# Designing a minibinder against an AtuA-like ferredoxin-fold domain

The target is an AtuA-like ferredoxin-fold domain-containing protein from Streptomyces, possibly one domain of it.

Target sequence: MYVPHGAVDHVAVLDDGRRISVPPAHDTAVLDEVPEPPLPEPLPPGPTRRGPLGLVAGARSGDKGGNANVGVWVRTDDAWRWLAHELTADRFRELIPESRGLKVTRHLLPDLRALNFVVEGILGAGVAARHRFDPQAKALGEWLRSRHLDLPEALL

The starting binder has 87 residues: MSEEERLKEMLRKSDGVVRDLRNAARPVSEDEYIPLEPRIGDIDVDISYVRYEEGKPKFVAELYDEDTDERFVLEVSADEAELRLKS

Predicted starting complex, target first:
């Protein structure tokens, strides 16, 4: 059940320990009730060029308990319009073959123009066994950035 | 600007960070690292982990304002977002 304004109290915590409630930047409410944010309008079609994802996007990865998290972000609205529609969980599996057959869940962070992917089991005993419990799993993010795909020339 | 005014201004600028993290906390929370370094305006955001406090998951982000060279710690849970200066 979602409350229309499941109020989030924004609190400034001063050095002396005082706590000051601060209204959110929009009206009097923080929107919260949607489990998955809407996608942006897609980037209009245009010419593309093959190249590594890293020309357009930043990425980092880390791990906990046999799973990996892979964060992917862009810096402009147009890049976000492309990224959010292009880099689906299925596309992720195509770009990272070691994740094929694993559960990949994508989370949208539209105000940050970012995606988080949770790849279950990739660091566990059965898959990519050489990636033991490295808490940072930094290679996966760099590997994703190196994968080639068709990039909109407008973003280059 | 006073400490209070700096914190209020940063909270206003980071409202979208709070919204995104709150929406993400429920599906991915529980001792997970979320490795994101996005940017909002002139603010660098470094989202590095989720932790449990008092049985509630909290996202922790560092915000860096390049214009003022100030760093903040933002902690976001389902019902609260706290911001303080990082000393």
């Amino acid at each position: 059940m979602y409350v229309p304004h499941g109020a989030v109290d924004h609190v400034a915590v001063l050095d002396d320990g005082r706590r000051i409630s601060v209204p959110p930047a929009h009206d009097t409410a923080v929107l919260d009730e949607v489990p998955e944010p809407p996608l942006p309008e897609p980037l209009p079609p245009g010419p593309t060029r093959r190249g590594p994802l890293g020309l357009v996007a930043g990425a980092r990865s880390g791990d906990k308990g046999g799973n990996a998290n892979v964060g992917v972000w862009v810096r402009t609205d147009d890049a976000w319009r492309w990224l959010a529609h292009e880099l689906t969980a299925d596309r992720f599996r195509e770009l990272i073959p070691e994740s094929r057959g694993l559960k990949v869940t994508r989370h949208l962070l539209p105000d940050l123009r970012a995606l988080n992917f949770v790849v279950e089991g990739i660091l566990g005993a059965g898959v990519a066994a050489r990636h033991r419990f490295d808490p940072q799993a930094k290679a996966l993010g760099e590997w994703l950035r190196s994968r080639h795909l068709d990039l909109p020339e407008a973003l280059l | 600007m006073s400490e209070e005014e700096r914190l209020k201004e940063m909270l206003r600028k980071s409202d979208g960070v709070v919204r995104d993290l709150r929406n993400a906390a429920r599906p991915v929370s529980e001792d997970e690292y979320i490795p994101l370094e996005p940017r909002i305006g002139d603010i660098d955001v470094d989202i590095s982990y989720v932790r449990y406090e008092e049985g509630k998951p909290k996202f922790v982000a560092e915000l860096y304002d390049e214009d003022t060279d100030e760093r903040f710690v933002l902690e976001v849970s389902a019902d609260e977002a706290e911001l303080r200066l990082k000393s």

The site spans the target's strand from D9 to L14, a strand surface carrying R60, N69 and W73, and the loop around D111 and L112. The binder meets it with its first helix, the long loop that follows, and its first and fourth strands.

All structures and outcomes here come from prediction, and none is a laboratory measurement. Each mutant is built on the reference, the best design so far, and compared with it. Edited positions always belong to the binder.

## Y to D at position 33

Y33, in the long loop, hydrogen-bonds to target R60 and rests against G62. With this edit, affinity for the target will probably decrease. D33 keeps only a backbone hydrogen bond to target N69. Although its charge complements arginine, it is likely too short to replace the ring's contacts.

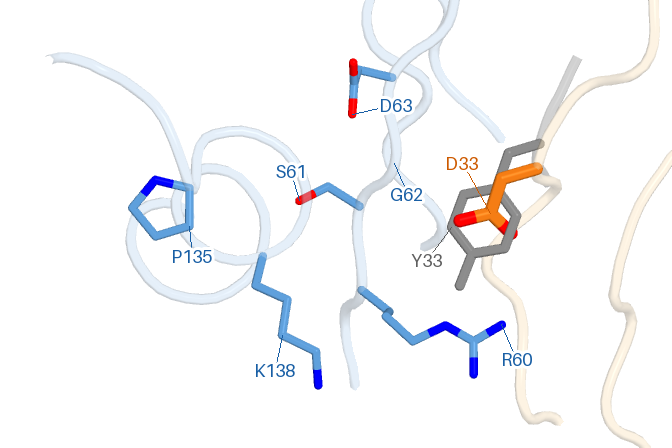
Y to D at position 33 near target R60, S61 and G62, with the old side chain gray, the new one orange and target residues blue. These views use one predicted model apiece and draw its polar contacts as dashes; the text follows the consensus of the predictions, so the two can differ.

## E to Y at position 3, G to H at position 16

In the first helix, E3 lies against target L14 and D15 and hydrogen-bonds to the latter's backbone, while G16 grazes target D111. For this mutant, predicted binding strength shrinks sharply. Y3 keeps both neighbors but loses the hydrogen bond, and H16 presses against D111. Either the missing bond or the added bulk could be responsible.

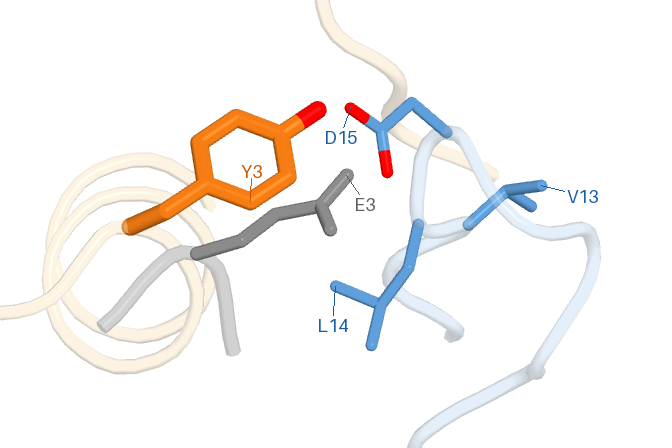
E to Y at position 3, beside target V13, L14 and D15.

## E to Q at position 32

Loop residue E32 only brushes target K64, N67, N69 and V118. The mutant is predicted to bind more strongly than the reference. Q32 removes a negative charge and makes similarly faint contact with target K64, N69 and H107, which does not explain the gain. The edit is carried forward.

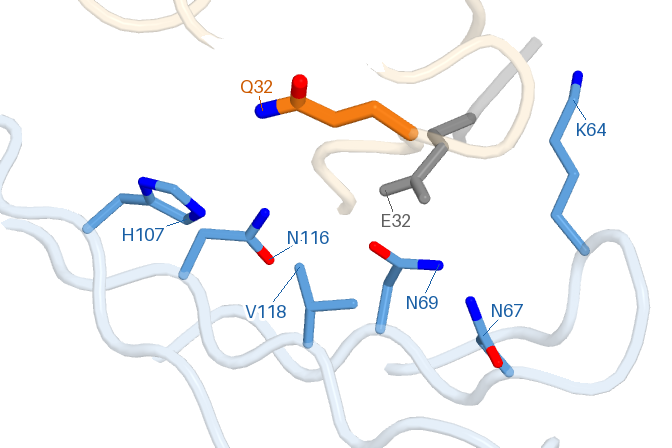
E to Q at position 32, among target K64, N67, N69, H107 and V118.

## R to F at position 26, A to M at position 78

Helix residue R26 leans on target V34, and loop residue A78 has no lasting partner. Versus the reference, this mutant is probably an equally good binder. F26 skims target H107 and N116, and M78 skims V8. Neither hydrophobic side chain seems buried enough to help, and neither is kept.

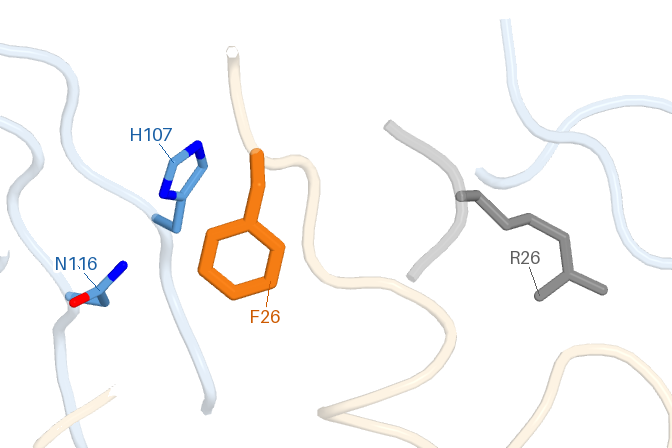
R to F at position 26 near target H107 and N116, with the old binder laid onto the new pose.

## S to Y at position 48

S48, in the first strand, lightly contacts target R60. After this edit, affinity will probably fall. Y48 finds no stable partner on the target. The ring may fit poorly beside R60, though the contacts offer no clear cause.

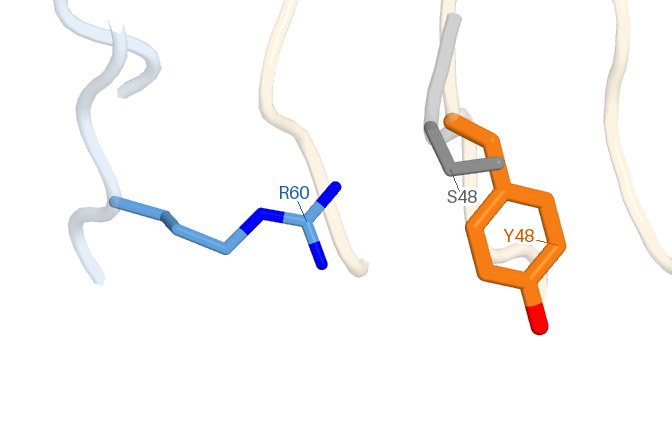
S to Y at position 48, near target R60.

## P to D at position 35

Loop residue P35 sits against target R60, S61, N69 and V70. Predicted binding strength holds steady in this mutant. D35 forms a salt bridge with R60 and a hydrogen bond to N69, while binder Y33, I34 and L36 each lose some packing. Polar gains plausibly offset a looser fit, and the reference stands.

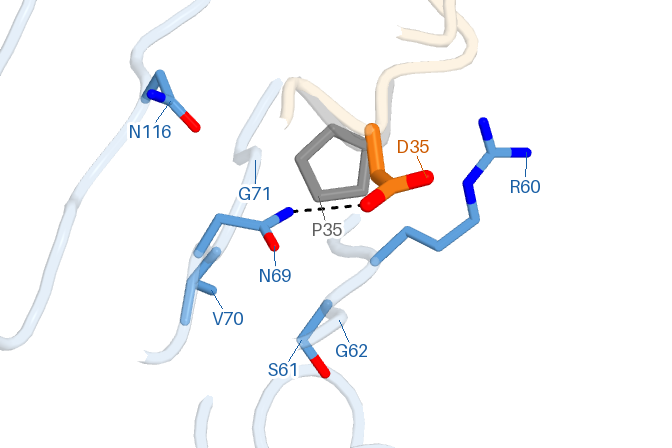
P to D at position 35, with target R60, S61, N69 and V70.

## D to W at position 15, A to K at position 81

Binder D15, in the helix, grazes target H10. A81, in the fourth strand, pairs through its backbone with target D9 and V11. The mutant is predicted to bind far less strongly than the reference. It cannot be placed reliably on the target, so its contacts are unknown. Either larger side chain might crowd this strand pairing.

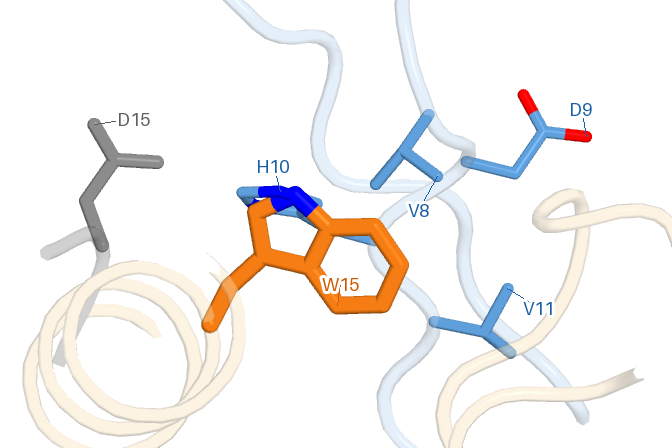
D to W at position 15 near target V8, D9, H10 and V11, with the mutant laid onto the earlier design's pose.

## D to E at position 31

Loop residue D31 lies loosely by target K64, G65, N67 and N69. Versus the reference, the mutant is probably the weaker binder. E31 settles against K64 and G65 without forming a salt bridge. With the charge unchanged, the extra length may be what suits this spot poorly.

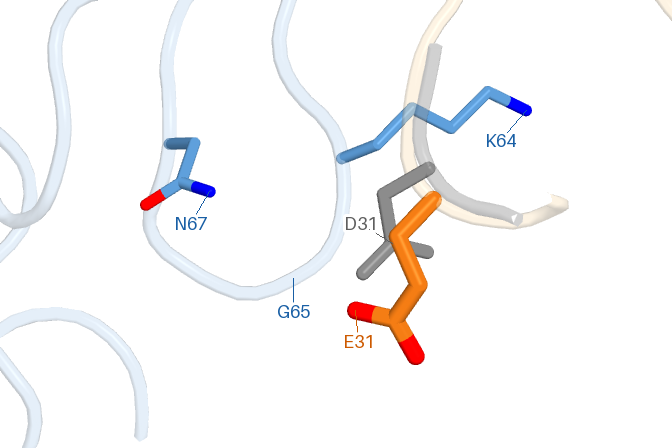
D to E at position 31, beside target K64, G65 and N67.

## E to L at position 3, D to Q at position 20

E3 hydrogen-bonds to the backbone of target D15. Helix residue D20 nestles against target L109 through L112, bonding to the backbone of D111 and L112. With these edits, affinity will probably drop. L3 touches only D15, and Q20 only L109 and D111. Losing the hydrogen bonds likely outweighs relief from the nearby negative charges, though the edits cannot be separated.

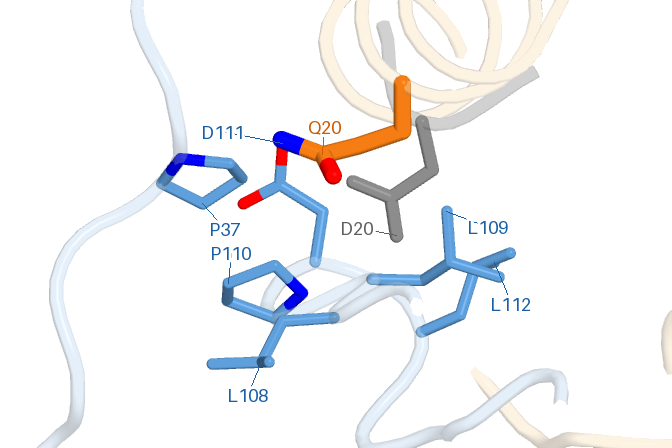
D to Q at position 20, against target L109, P110, D111 and L112.

## E to L at position 4

Helix residue E4 rests on target I20. For this mutant, modelled binding strength stays level. L4 reaches target L14 as well as I20. Leucine suits these hydrophobic neighbors, but the patch may be too exposed to reward it, and the edit is not kept.

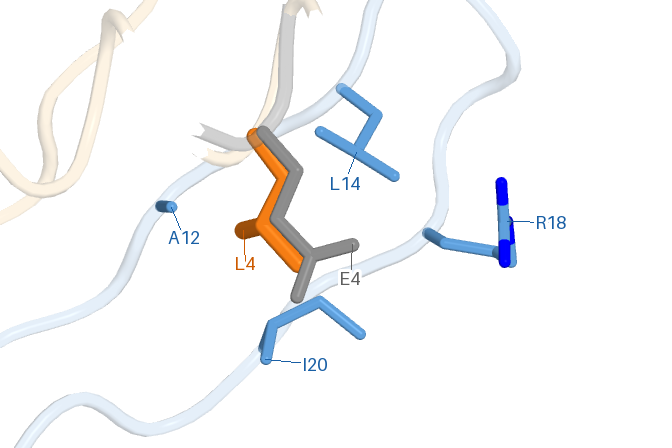
E to L at position 4, near target L14 and I20.

## P to R at position 27, L to A at position 36

P27, in the helix, contacts target H107, and loop residue L36 lies across target G71, V72, W73, L109 and A114. The mutant appears, by prediction, to bind more strongly than the reference. R27 forms a salt bridge with target E36. A36 retains only W73, while binder I34 now reaches target L109. The new charge pair or a resettled loop could explain the gain, and both edits are carried forward.

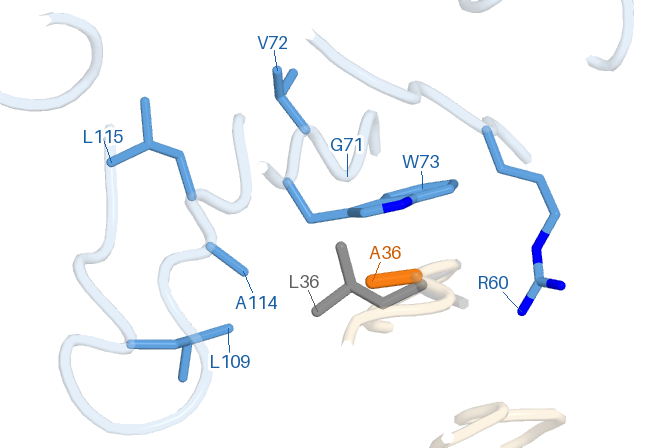
L to A at position 36, among target G71, V72, W73, L109 and A114.

## R to Y at position 22, E to D at position 30

Helix residue R22 lies against target V8, and loop residue E30 brushes target K64. Versus the reference, this is probably the weaker binder. Y22 still contacts V8, but D30 loses touch with the target. Binder Y33 also loses its contact with target K64 and its backbone bond to N116, suggesting that one or both edits disturb the loop.

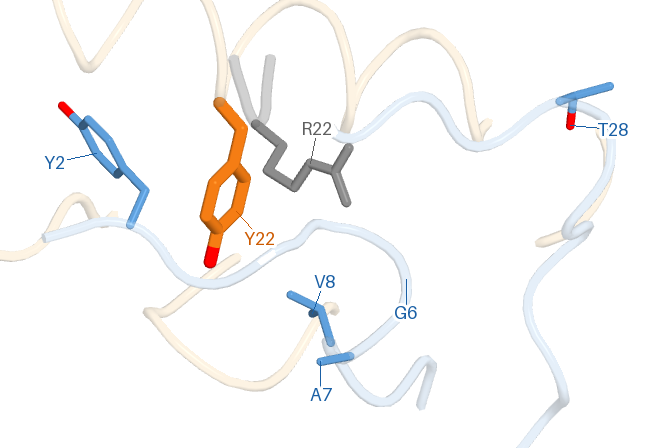
R to Y at position 22, near target Y2, A7 and V8.

## P to T at position 35

P35 still lies against target R60, S61, N69 and V70. With threonine here, affinity will probably stay put. T35 hydrogen-bonds to R60 and pairs with the backbone of target G71. As with aspartate, polar bonds seem to compensate for lost packing, and proline stays.

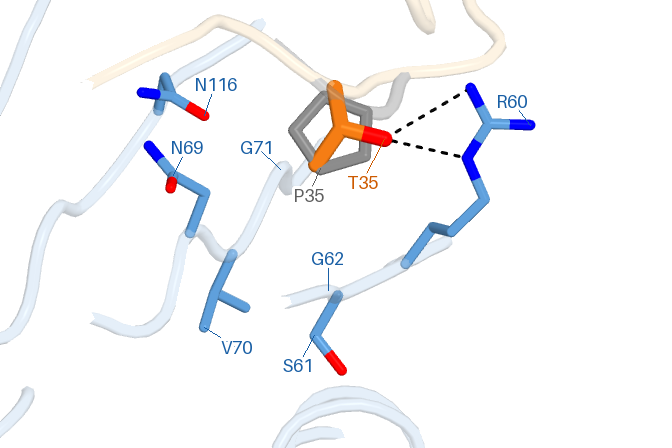
P to T at position 35, with target R60, N69, V70 and G71.

## R to S at position 22, D to G at position 31

R22 contacts target V8, while D31 only skims target K64, G65, N67 and N69. For this mutant, predicted binding strength grows. S22 keeps the V8 contact, and G31 makes a backbone hydrogen bond to N67. Binder N23 also reaches target P37, and binder V50 reaches K64. Glycine may let the loop approach more closely, consistent with the longer glutamate faring poorly, but neither edit is tested alone. Both are carried forward.

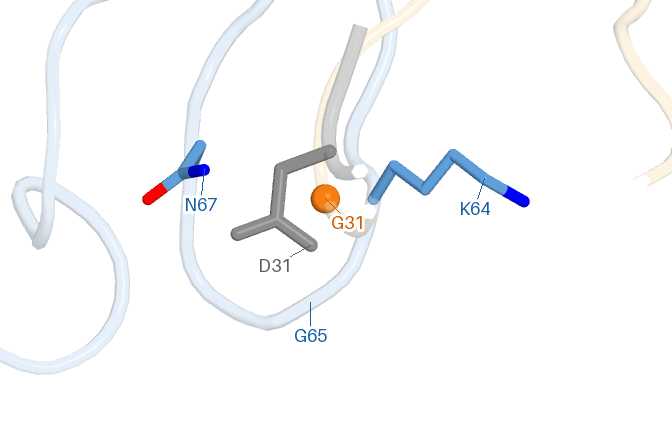
D to G at position 31, beside target K64, G65 and N67.

## E to V at position 3, D to S at position 20

E3 bonds to the backbone of target D15, and D20 to that of target D111 and L112. The mutant is expected to bind less strongly than the reference. V3 touches only target L14 and S20 only L112, with those hydrogen bonds gone. This resembles the leucine and glutamine pair, again suggesting that at least one of the two acids matters.

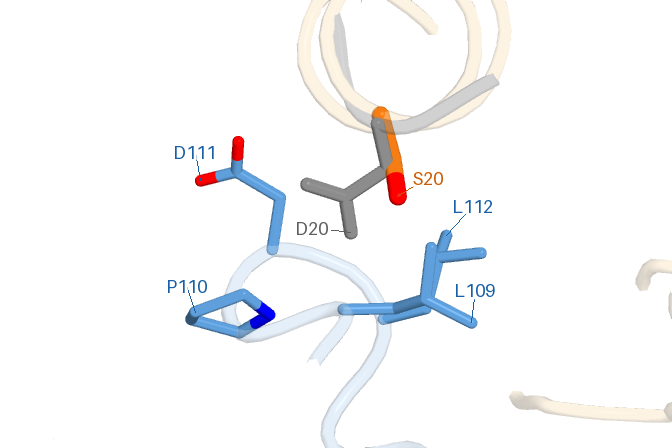
D to S at position 20, near target L109, P110, D111 and L112.

## The final design

The best design carries R to S at position 22, P to R at position 27, D to G at position 31, E to Q at position 32 and L to A at position 36. It is predicted to bind far more strongly than the start, with a confidently modelled interface.

Final sequence: MSEEERLKEMLRKSDGVVRDLSNAARRVSEGQYIPAEPRIGDIDVDISYVRYEEGKPKFVAELYDEDTDERFVLEVSADEAELRLKS

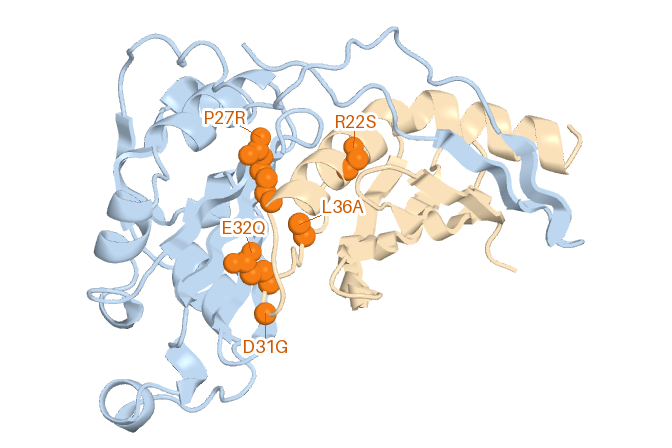
The whole final complex, with the target pale blue, the binder pale orange and side chains that differ from the start as orange spheres.

## What the target wants

The predictions favor keeping binder E3 and D20, whose acidic side chains bond to the target's backbone despite nearby like charges. Every mutant replacing them fares worse, though always with two edits at once. Hydrophobic binder L7 and L11 cover target A12 and its neighbors, binder residues 79 to 83 pair with the target strand from D9 to V13, and binder E37 and D46 form salt bridges with target R60. Of these, only position 81 is edited, so their importance is largely inferred from the structure.

In the binder's long loop, the models prefer tyrosine to aspartate at position 33 and glutamine to glutamate at 32, while 35 accepts proline, aspartate or threonine. Small residues at 22 and 31 are favored as a pair, as are arginine at 27, near target E36, and alanine at 36.

The predictions argue against glutamate at binder position 31, tyrosine at 48, and the combinations of tyrosine at 22 with aspartate at 30, tyrosine at 3 with histidine at 16, and tryptophan at 15 with lysine at 81. Hydrophobic replacements at 4, 26 and 78 bring no predicted benefit.